Designing an antibody Fv against an Acidobacteriota SHSP domain-containing protein

The target is an SHSP domain-containing protein from unclassified Acidobacteriota: MPWDPVRDLLTMQGRLESLFGQATPGWVPPVDLVECRNRYVLTVELPGLAREDVTLEFGDQVLTIRGARPGETCEPERYQQLERGQGQFSRAFRFAAAVDATAVVADMRDGILTITVPKVATTVHHIEVS

The starting Fv, numbered sequentially along its heavy (H:) and light (L:) chains: VH: EVQLVESGGGLMRPGGSLKLSCAASGFTLSGDEMSWVRQTPEKRLEWVAYIKNDINFKYYADTEKGRFTISRDNAKNTLYLQLSSLKIEDTAMYYCVRLEGKDQLYYYWGQGTSVTVSS VL: DIKMTQSPSSMYASLGERVTFTCKASQDLYDLVSWFQQRPGKSPKTLIYRASNLADGVPSRFSGSGSGQDYSLTISSLEYEDMGVYFCLQAQNFPLTFGGGTKLELK

Predicted complex (target, then binder):
């Protein structure tokens, strides 16, 4: 029985794909998730992407950040060096505190996506009494 | 005038798929918040999916459990809902709904498209 | 999830009568409430937005009120065309949730 480590690795990759129930991401962008008093702030490194390349989804108490790196500008004859992550990406985050998904804001600047996710608070609107 | 016209409903078996469309006129989709809302045979209204177009943010009700996808085509001014892995409980009238700004809470409803899932 | 309790589930009223629909939320809504009318065989139509503002083209006999967890829709003098089902919706937090509706029938 020949042992085949490449075959074993490919089998494990297939099992991981089935556990996620969807396509495996081509790369994994770095993300910081910071909890502040009244909000969570996510900082996502997405060099070369624009805001419209990124979809934010919320459901079942999970924020998912999805997208894809744009394709080649030419039809390559050959890759000489290939180090950048390519293809689809997906990152998912669950928040410990309840969040107000209706007030989520996001901004993209210089390849950094900043997502602000407010916590659900008993926010009292301050009314000035005259 | 704001008009929302849904289409793409039909009779399906469990496990099937459908893509619902909502043709919008009188406003530009890219600037607004849009939703799909369904009304069950028992006449209960349920929020299904939401998209905030300016930040490409989507929200799905827990009941869809990853089976539904909301999307838009701004060039065609059309909203979509992809229904996958349909269940009998997905039987409903599906409405396209526009929210004119979050602070207004003024909702414009389409005429609906019917989805029936039965074995 | 914010639970919206709408009662009664149905009611009968005579022409010219004052009719009030109520919704109670499981938490404060900060006036982020809309009211809808669904006539038989039709899609819903917005009557009231932000708890008390009358939607365009809605007769002045309709009004909305309330605060906190308790909100009401009132028809000051019922007309034949007001038959249908009335729903409230909260937009304070996701998922957006509707009340169960109140069916209004004329007698």
């Amino acid at each position: 029985m020949p042992w085949d480590p490449v075959r074993d690795l490919l089998t494990m990759q297939g099992r991981l794909e089935s556990l996620f129930g969807q396509a495996t991401p081509g790369w994994v962008p770095p993300v910081d998730l910071v909890e502040c008093r009244n909000r969570y702030v996510l900082t996502v490194e997405l060099p070369g992407l624009a805001r419209e390349d990124v979809t934010l989804e919320f459901g079942d108490q999970v924020l998912t950040i999805r997208g894809a790196r744009p394709g080649e500008t030419c039809e390559p004859e050959r890759y000489q060096q290939l180090e950048r992550g390519q293809g689809q990406f997906s990152r998912a985050f669950r928040f410990a505190a309840a969040v107000d998904a209706t007030a989520v804001v996001a901004d993209m600047r210089d390849g950094i996506l900043t997502i602000t996710v407010p916590k659900v608070a008993t926010t009292v609107h301050h009314i000035e009494v005259s | 005038e704001v008009q929302l016209v849904e289409s793409g409903g039909g009779l399906m078996r469990p496990g099937g798929s459908l893509k619902l469309s909502c043709a919008a006129s009188g406003f530009t989709l890219s600037g607004d918040e849009m939703s799909w809302v369904r009304q069950t045979p028992e006449k209960r209204l349920e929020w299904v999916a939401y998209i905030k177009n300016d930040i490409n943010f989507k929200y799905y009700a827990d009941t869809e459990k990853g089976r539904f996808t909301i999307s838009r085509d701004n060039a065609k001014n059309t909203l979509y809902l992809q229904l996958s892995s349909l269940k009998i409980e997905d039987t409903a009238m599906y409405y396209c709904v526009r929210l004119e700004g979050k602070d207004q809470l003024y909702y414009y409803w389409g005429q609906g498209t019917s989805v029936t899932v039965s074995s | 999830d914010i639970k919206m309790t709408q009662s009664p589930s149905s009611m009968y009223a005579s022409l010219g009568e004052r009719v009030t629909f109520t919704c109670k939320a499981s938490q404060d809504l900060y006036d982020l409430v809309s009211w809808f009318q669904q006539r038989p065989g039709k899609s819903p139509k917005t009557l009231i937005y932000r708890a008390s503002n009358l939607a365009d083209g809605v007769p002045s006999r309709f009004s909305g009120s309330g605060s906190g967890q308790d909100y009401s829709l009132t028809i000051s003098s019922l007309e034949y065309e007001d038959m249908g089902v009335y729903f409230c919706l909260q937009a304070q937090n996701f998922p957006l949730t509707f009340g169960g509706g109140t069916k209004l029938e004329l007698k």

Nothing here comes from measurement; every structure and outcome is predicted.

1. H:I55 rests against target V104 and V105. Does H:I55→F damage the predicted interface? No, it likely benefits binding, and this design becomes the current lead. The ring contacts target R51, V54, L56, A106, D107, M108 and L113, probably filling a largely hydrophobic pocket. A backbone hydrogen bond to target L56 passes from H:N56 to H:F55, and H:D54 gains a salt bridge with target R51. H:N56 also loses its hydrogen bond to target T55, and H:D62 its packing against target D60.

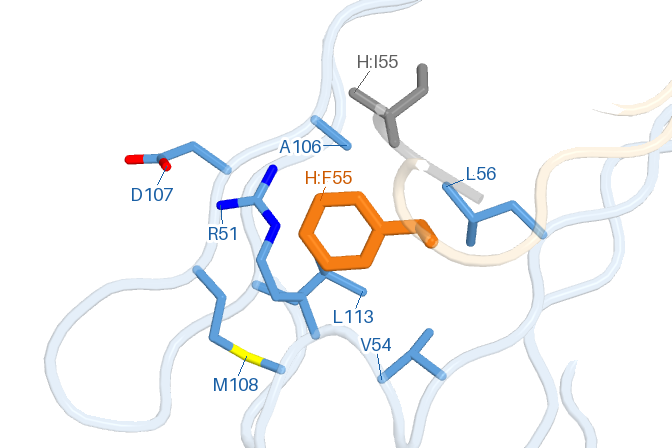
H:I55→F near target R51, L56, M108 and L113, with the old side chain gray, the new one orange and target residues blue. Each close-up shows one of several predicted models, with close polar atoms joined by dashes; the discussion ignores those that don't recur across predictions.

2. H:F57 lies against target L56 and V104. Would ordering H:F57→H give a better binder than the current lead? No, the prediction is a far worse binder. The complex cannot be modelled with confidence. Histidine's smaller, more polar ring probably suits these hydrophobic neighbors poorly.

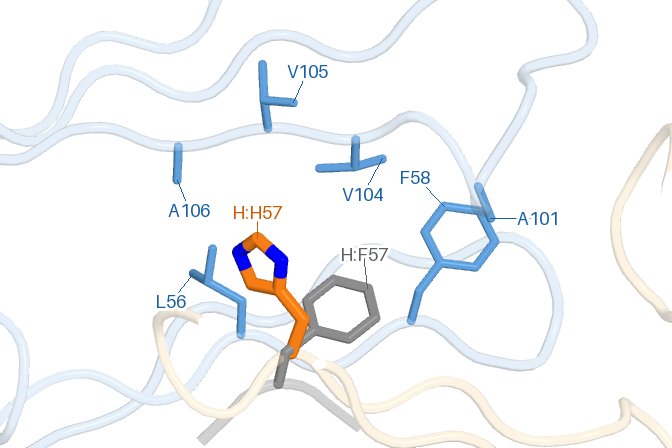
H:F57→H near target L56, F58, A101 and V104.

3. H:F55 occupies the pocket lined by target V54, L56, M108 and L113. Is predicted binding lower or higher after H:F55→M? Much lower, and no reliable arrangement of the complex emerges. Methionine is hydrophobic but flexible, which suggests that the pocket needs the shape and rigidity of a ring as well.

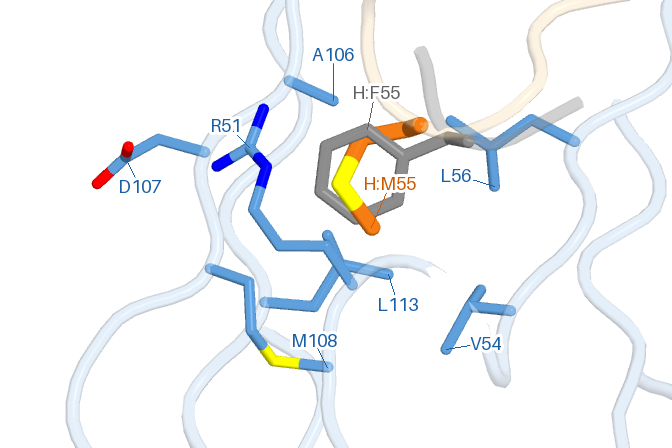
H:F55→M near target V54, L56, M108 and L113.

4. L:N93 sits against target D100. Does L:N93→L harm the interface? No, binding is expected to improve, and the replacement joins the current lead. Leucine touches the same target residue, so the contacts do not explain the gain.

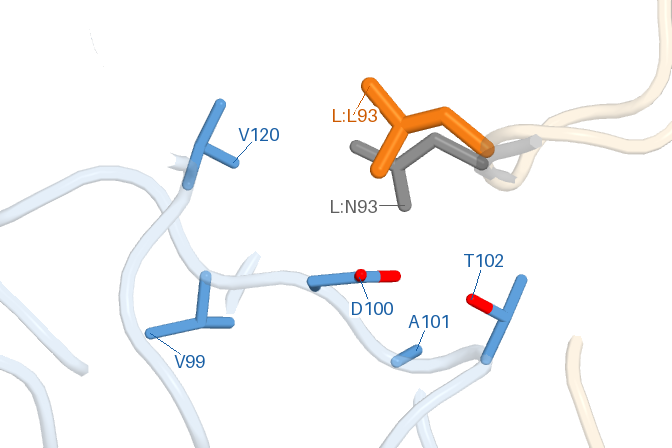
L:N93→L near target D100, T102 and V120.

5. L:L93 now rests on target D100. Would ordering L:L93→F give a better binder? No, a worse one is predicted, so leucine stays. Phenylalanine only grazes target D100 and T102; its broad ring may be unable to settle where leucine does.

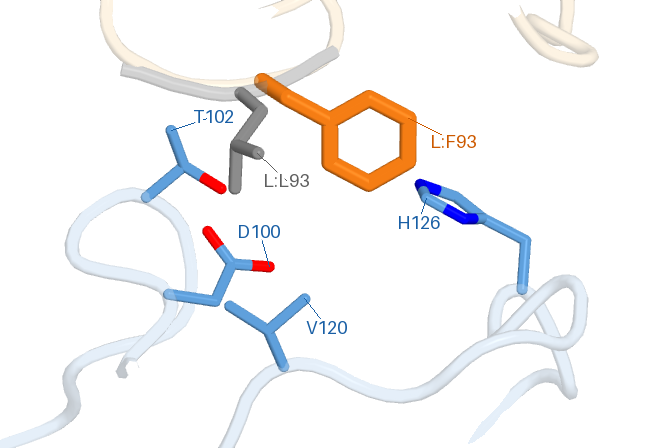
L:L93→F near target D100, T102 and V120.

6. The pocket around H:F55 includes target R51 and D107 alongside its hydrophobic residues. Is computed binding lower or higher after H:F55→R? Far lower. The binder's placement becomes uncertain. Arginine could in principle pair with target D107, but burying a charge beside R51 and losing the ring probably cost much more.

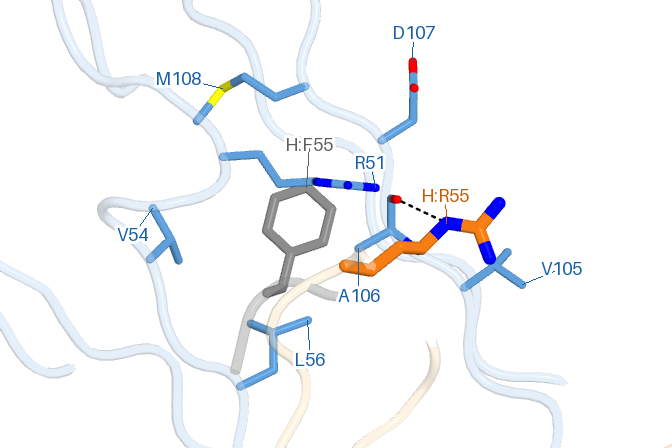
H:F55→R near target R51, L56, D107 and M108.

7. In the current lead, H:F57 contacts target L56, F58 and V104. Does H:F57→I damage the interface? Yes, binding likely suffers badly, and the model gives no dependable complex. Taken with histidine, this suggests that neither a ring nor hydrophobicity is enough alone; phenylalanine supplies both.

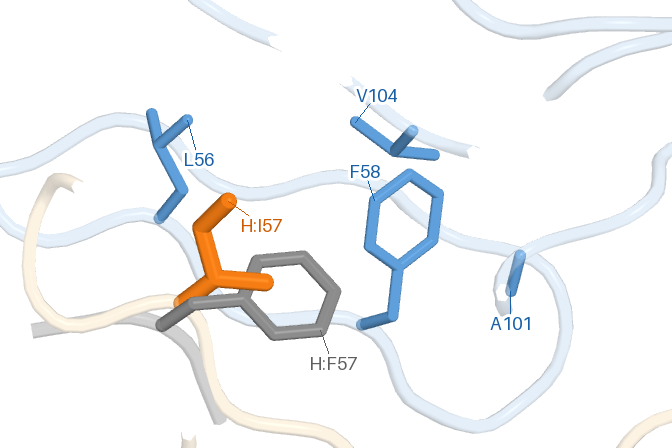
H:F57→I near target L56, F58 and V104.

8. L:Q92 makes only faint contact with target D100 and T102. Would ordering L:Q92→R give a better binder? Yes, a far better one by prediction, and it becomes the current lead. Arginine forms a salt bridge with target D100. Its length and positive charge probably turn a marginal contact into an anchor.

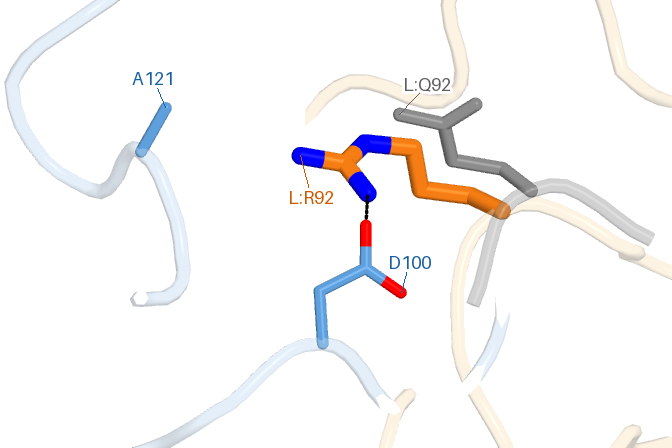
L:Q92→R near target D100 and A121.

9. L:F94 lies against target A101 and T102. Is modelled binding lower or higher after L:F94→L? Much lower. Leucine keeps both contacts, but the salt bridge from L:R92 to target D100 disappears. The phenyl ring may help hold this binder loop where arginine can reach its partner.

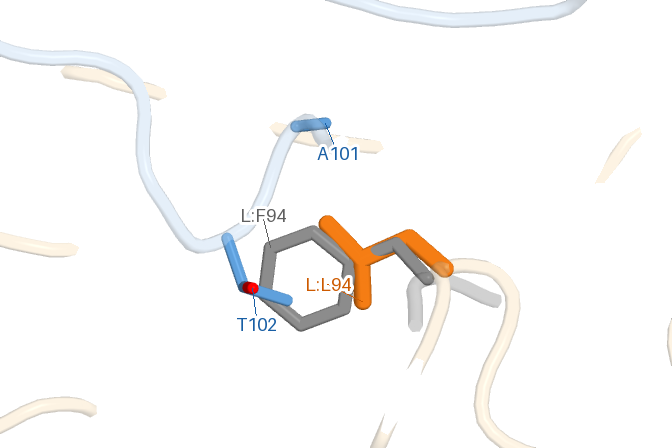
L:F94→L near target A101 and T102.

10. H:F55 remains among target V54, L56, M108 and L113, with R51 and D107 alongside. Does H:F55→E weaken the interface? Yes, binding likely suffers severely, and no trustworthy binding geometry is found. Although target R51 offers an opposite charge, a carboxylate is probably costly to bury here and, like methionine and arginine, cannot stand in for the ring.

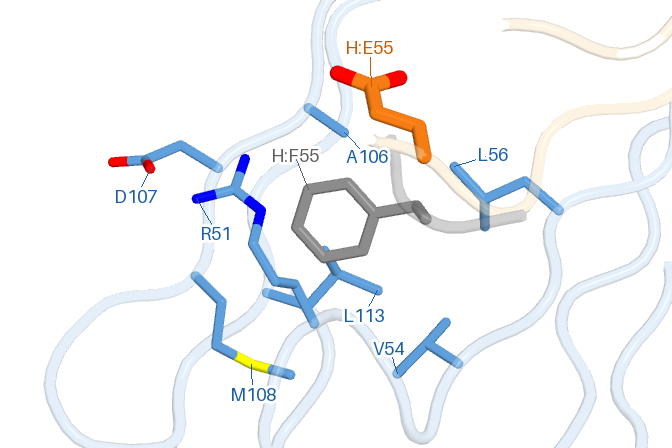
H:F55→E, overlaid on the earlier design's pose, near target R51, L56, D107 and M108.

11. L:F94 still contacts target A101 and T102. Would ordering L:F94→Y give a better binder? No, it is expected to be far worse. Tyrosine keeps T102 but loses A101. Also gone are the L:R92 salt bridge, the H:N56 hydrogen bond to the backbone of target E52, and the H:Y59 contact with target G59. The added hydroxyl may not fit, shifting both binder chains.

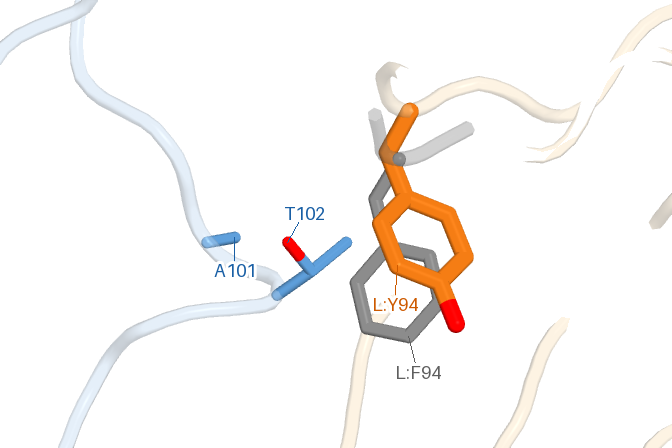
L:F94→Y near target A101 and T102.

12. L:R92 pairs with target D100. Is predicted binding lower or higher after L:R92→E? Far lower. A backbone hydrogen bond to target T102 appears, but the salt bridge is lost, and glutamate probably repels D100. The order of arginine, then glutamine, then glutamate is consistent with charge governing this position.

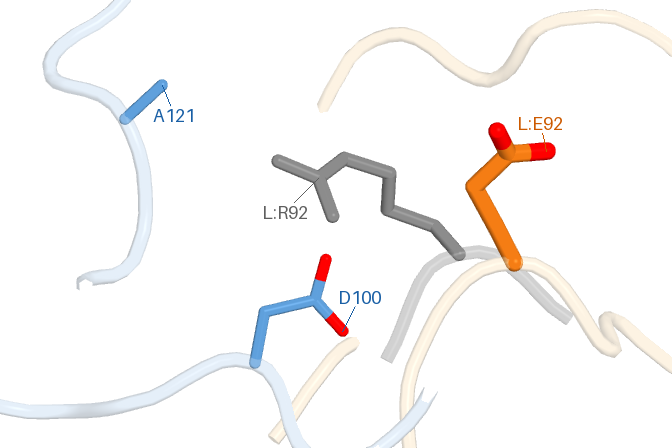
L:R92→E near target D100 and A121.

13. In the current lead, L:L93 touches target D100 and V120. Does L:L93→I damage the interface? Yes, binding likely drops sharply. Isoleucine keeps only V120. L:R92 trades its salt bridge for a backbone hydrogen bond to target T102, and H:Y59 loses contact with target G59. Branching nearer the backbone may distort the loop; as with phenylalanine, hydrophobicity alone does not reproduce leucine's fit.

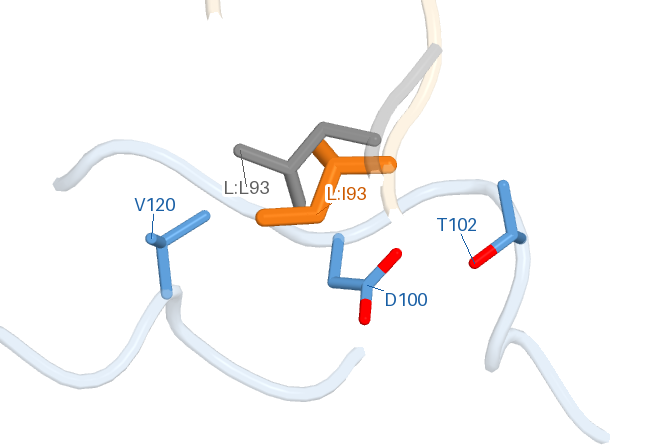
L:L93→I near target D100, T102 and V120.

14. H:N56 hydrogen-bonds to the backbone of target E52 and V54 and rests against T55. Would ordering H:N56→F give a better binder? No, the prediction is far worse, with no convincing model of the complex. A phenyl side chain cannot make those hydrogen bonds and may crowd the target strand.

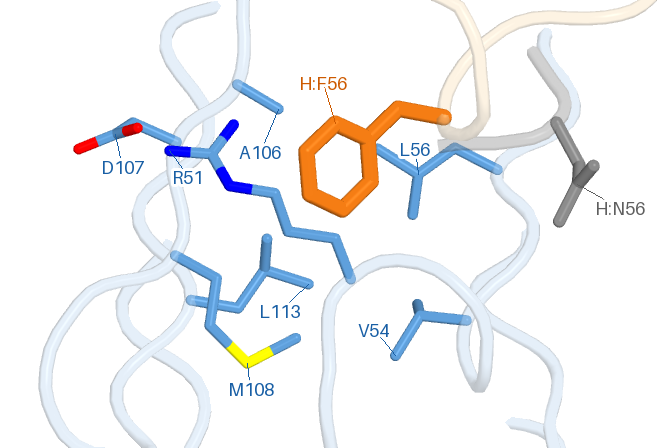
H:N56→F near target R51, V54 and L56.

The best design overall is the lead from step 8, carrying H:I55→F, L:N93→L and L:Q92→R. It has a confidently modelled interface and is predicted to bind far better than the starting Fv.

Its sequence: VH: EVQLVESGGGLMRPGGSLKLSCAASGFTLSGDEMSWVRQTPEKRLEWVAYIKNDFNFKYYADTEKGRFTISRDNAKNTLYLQLSSLKIEDTAMYYCVRLEGKDQLYYYWGQGTSVTVSS VL: DIKMTQSPSSMYASLGERVTFTCKASQDLYDLVSWFQQRPGKSPKTLIYRASNLADGVPSRFSGSGSGQDYSLTISSLEYEDMGVYFCLQARLFPLTFGGGTKLELK

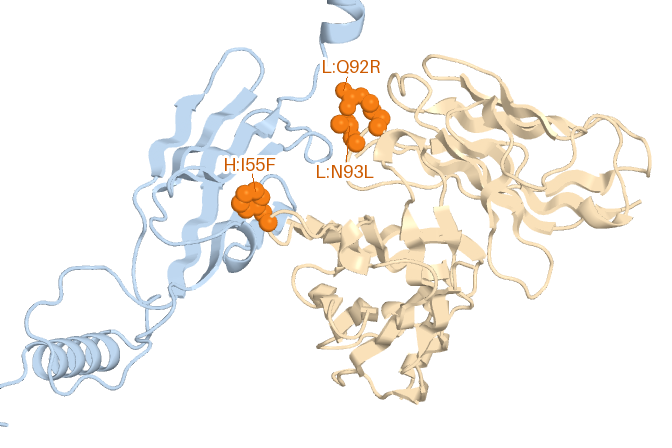
The whole final complex, with the target pale blue, the binder pale orange and side chains that differ from the start as orange spheres.

On the heavy chain, the predictions favor phenylalanine at H:55, in the pocket of target V54, L56, M108 and L113, and at H:57, against target L56, F58 and V104. Between them, they favor the small, polar H:N56, bonded to the target backbone. The backbones of H:F55, H:K58 and H:Y60 hydrogen-bond along the target strand at L56 and F58, while H:D54 pairs with target R51, though no step tests these contacts separately.

On the light chain, the predictions favor a positive arginine at L:92 for target D100, leucine at L:93 against target D100 and V120, and phenylalanine at L:94 against target A101 and T102. They argue against charge in the H:55 pocket, bulk at H:56 and an acid at L:92. Even conservative replacements call for caution: methionine at H:55, histidine or isoleucine at H:57, isoleucine or phenylalanine at L:93, and leucine or tyrosine at L:94 all lower predicted binding, several while breaking the neighboring salt bridge to target D100.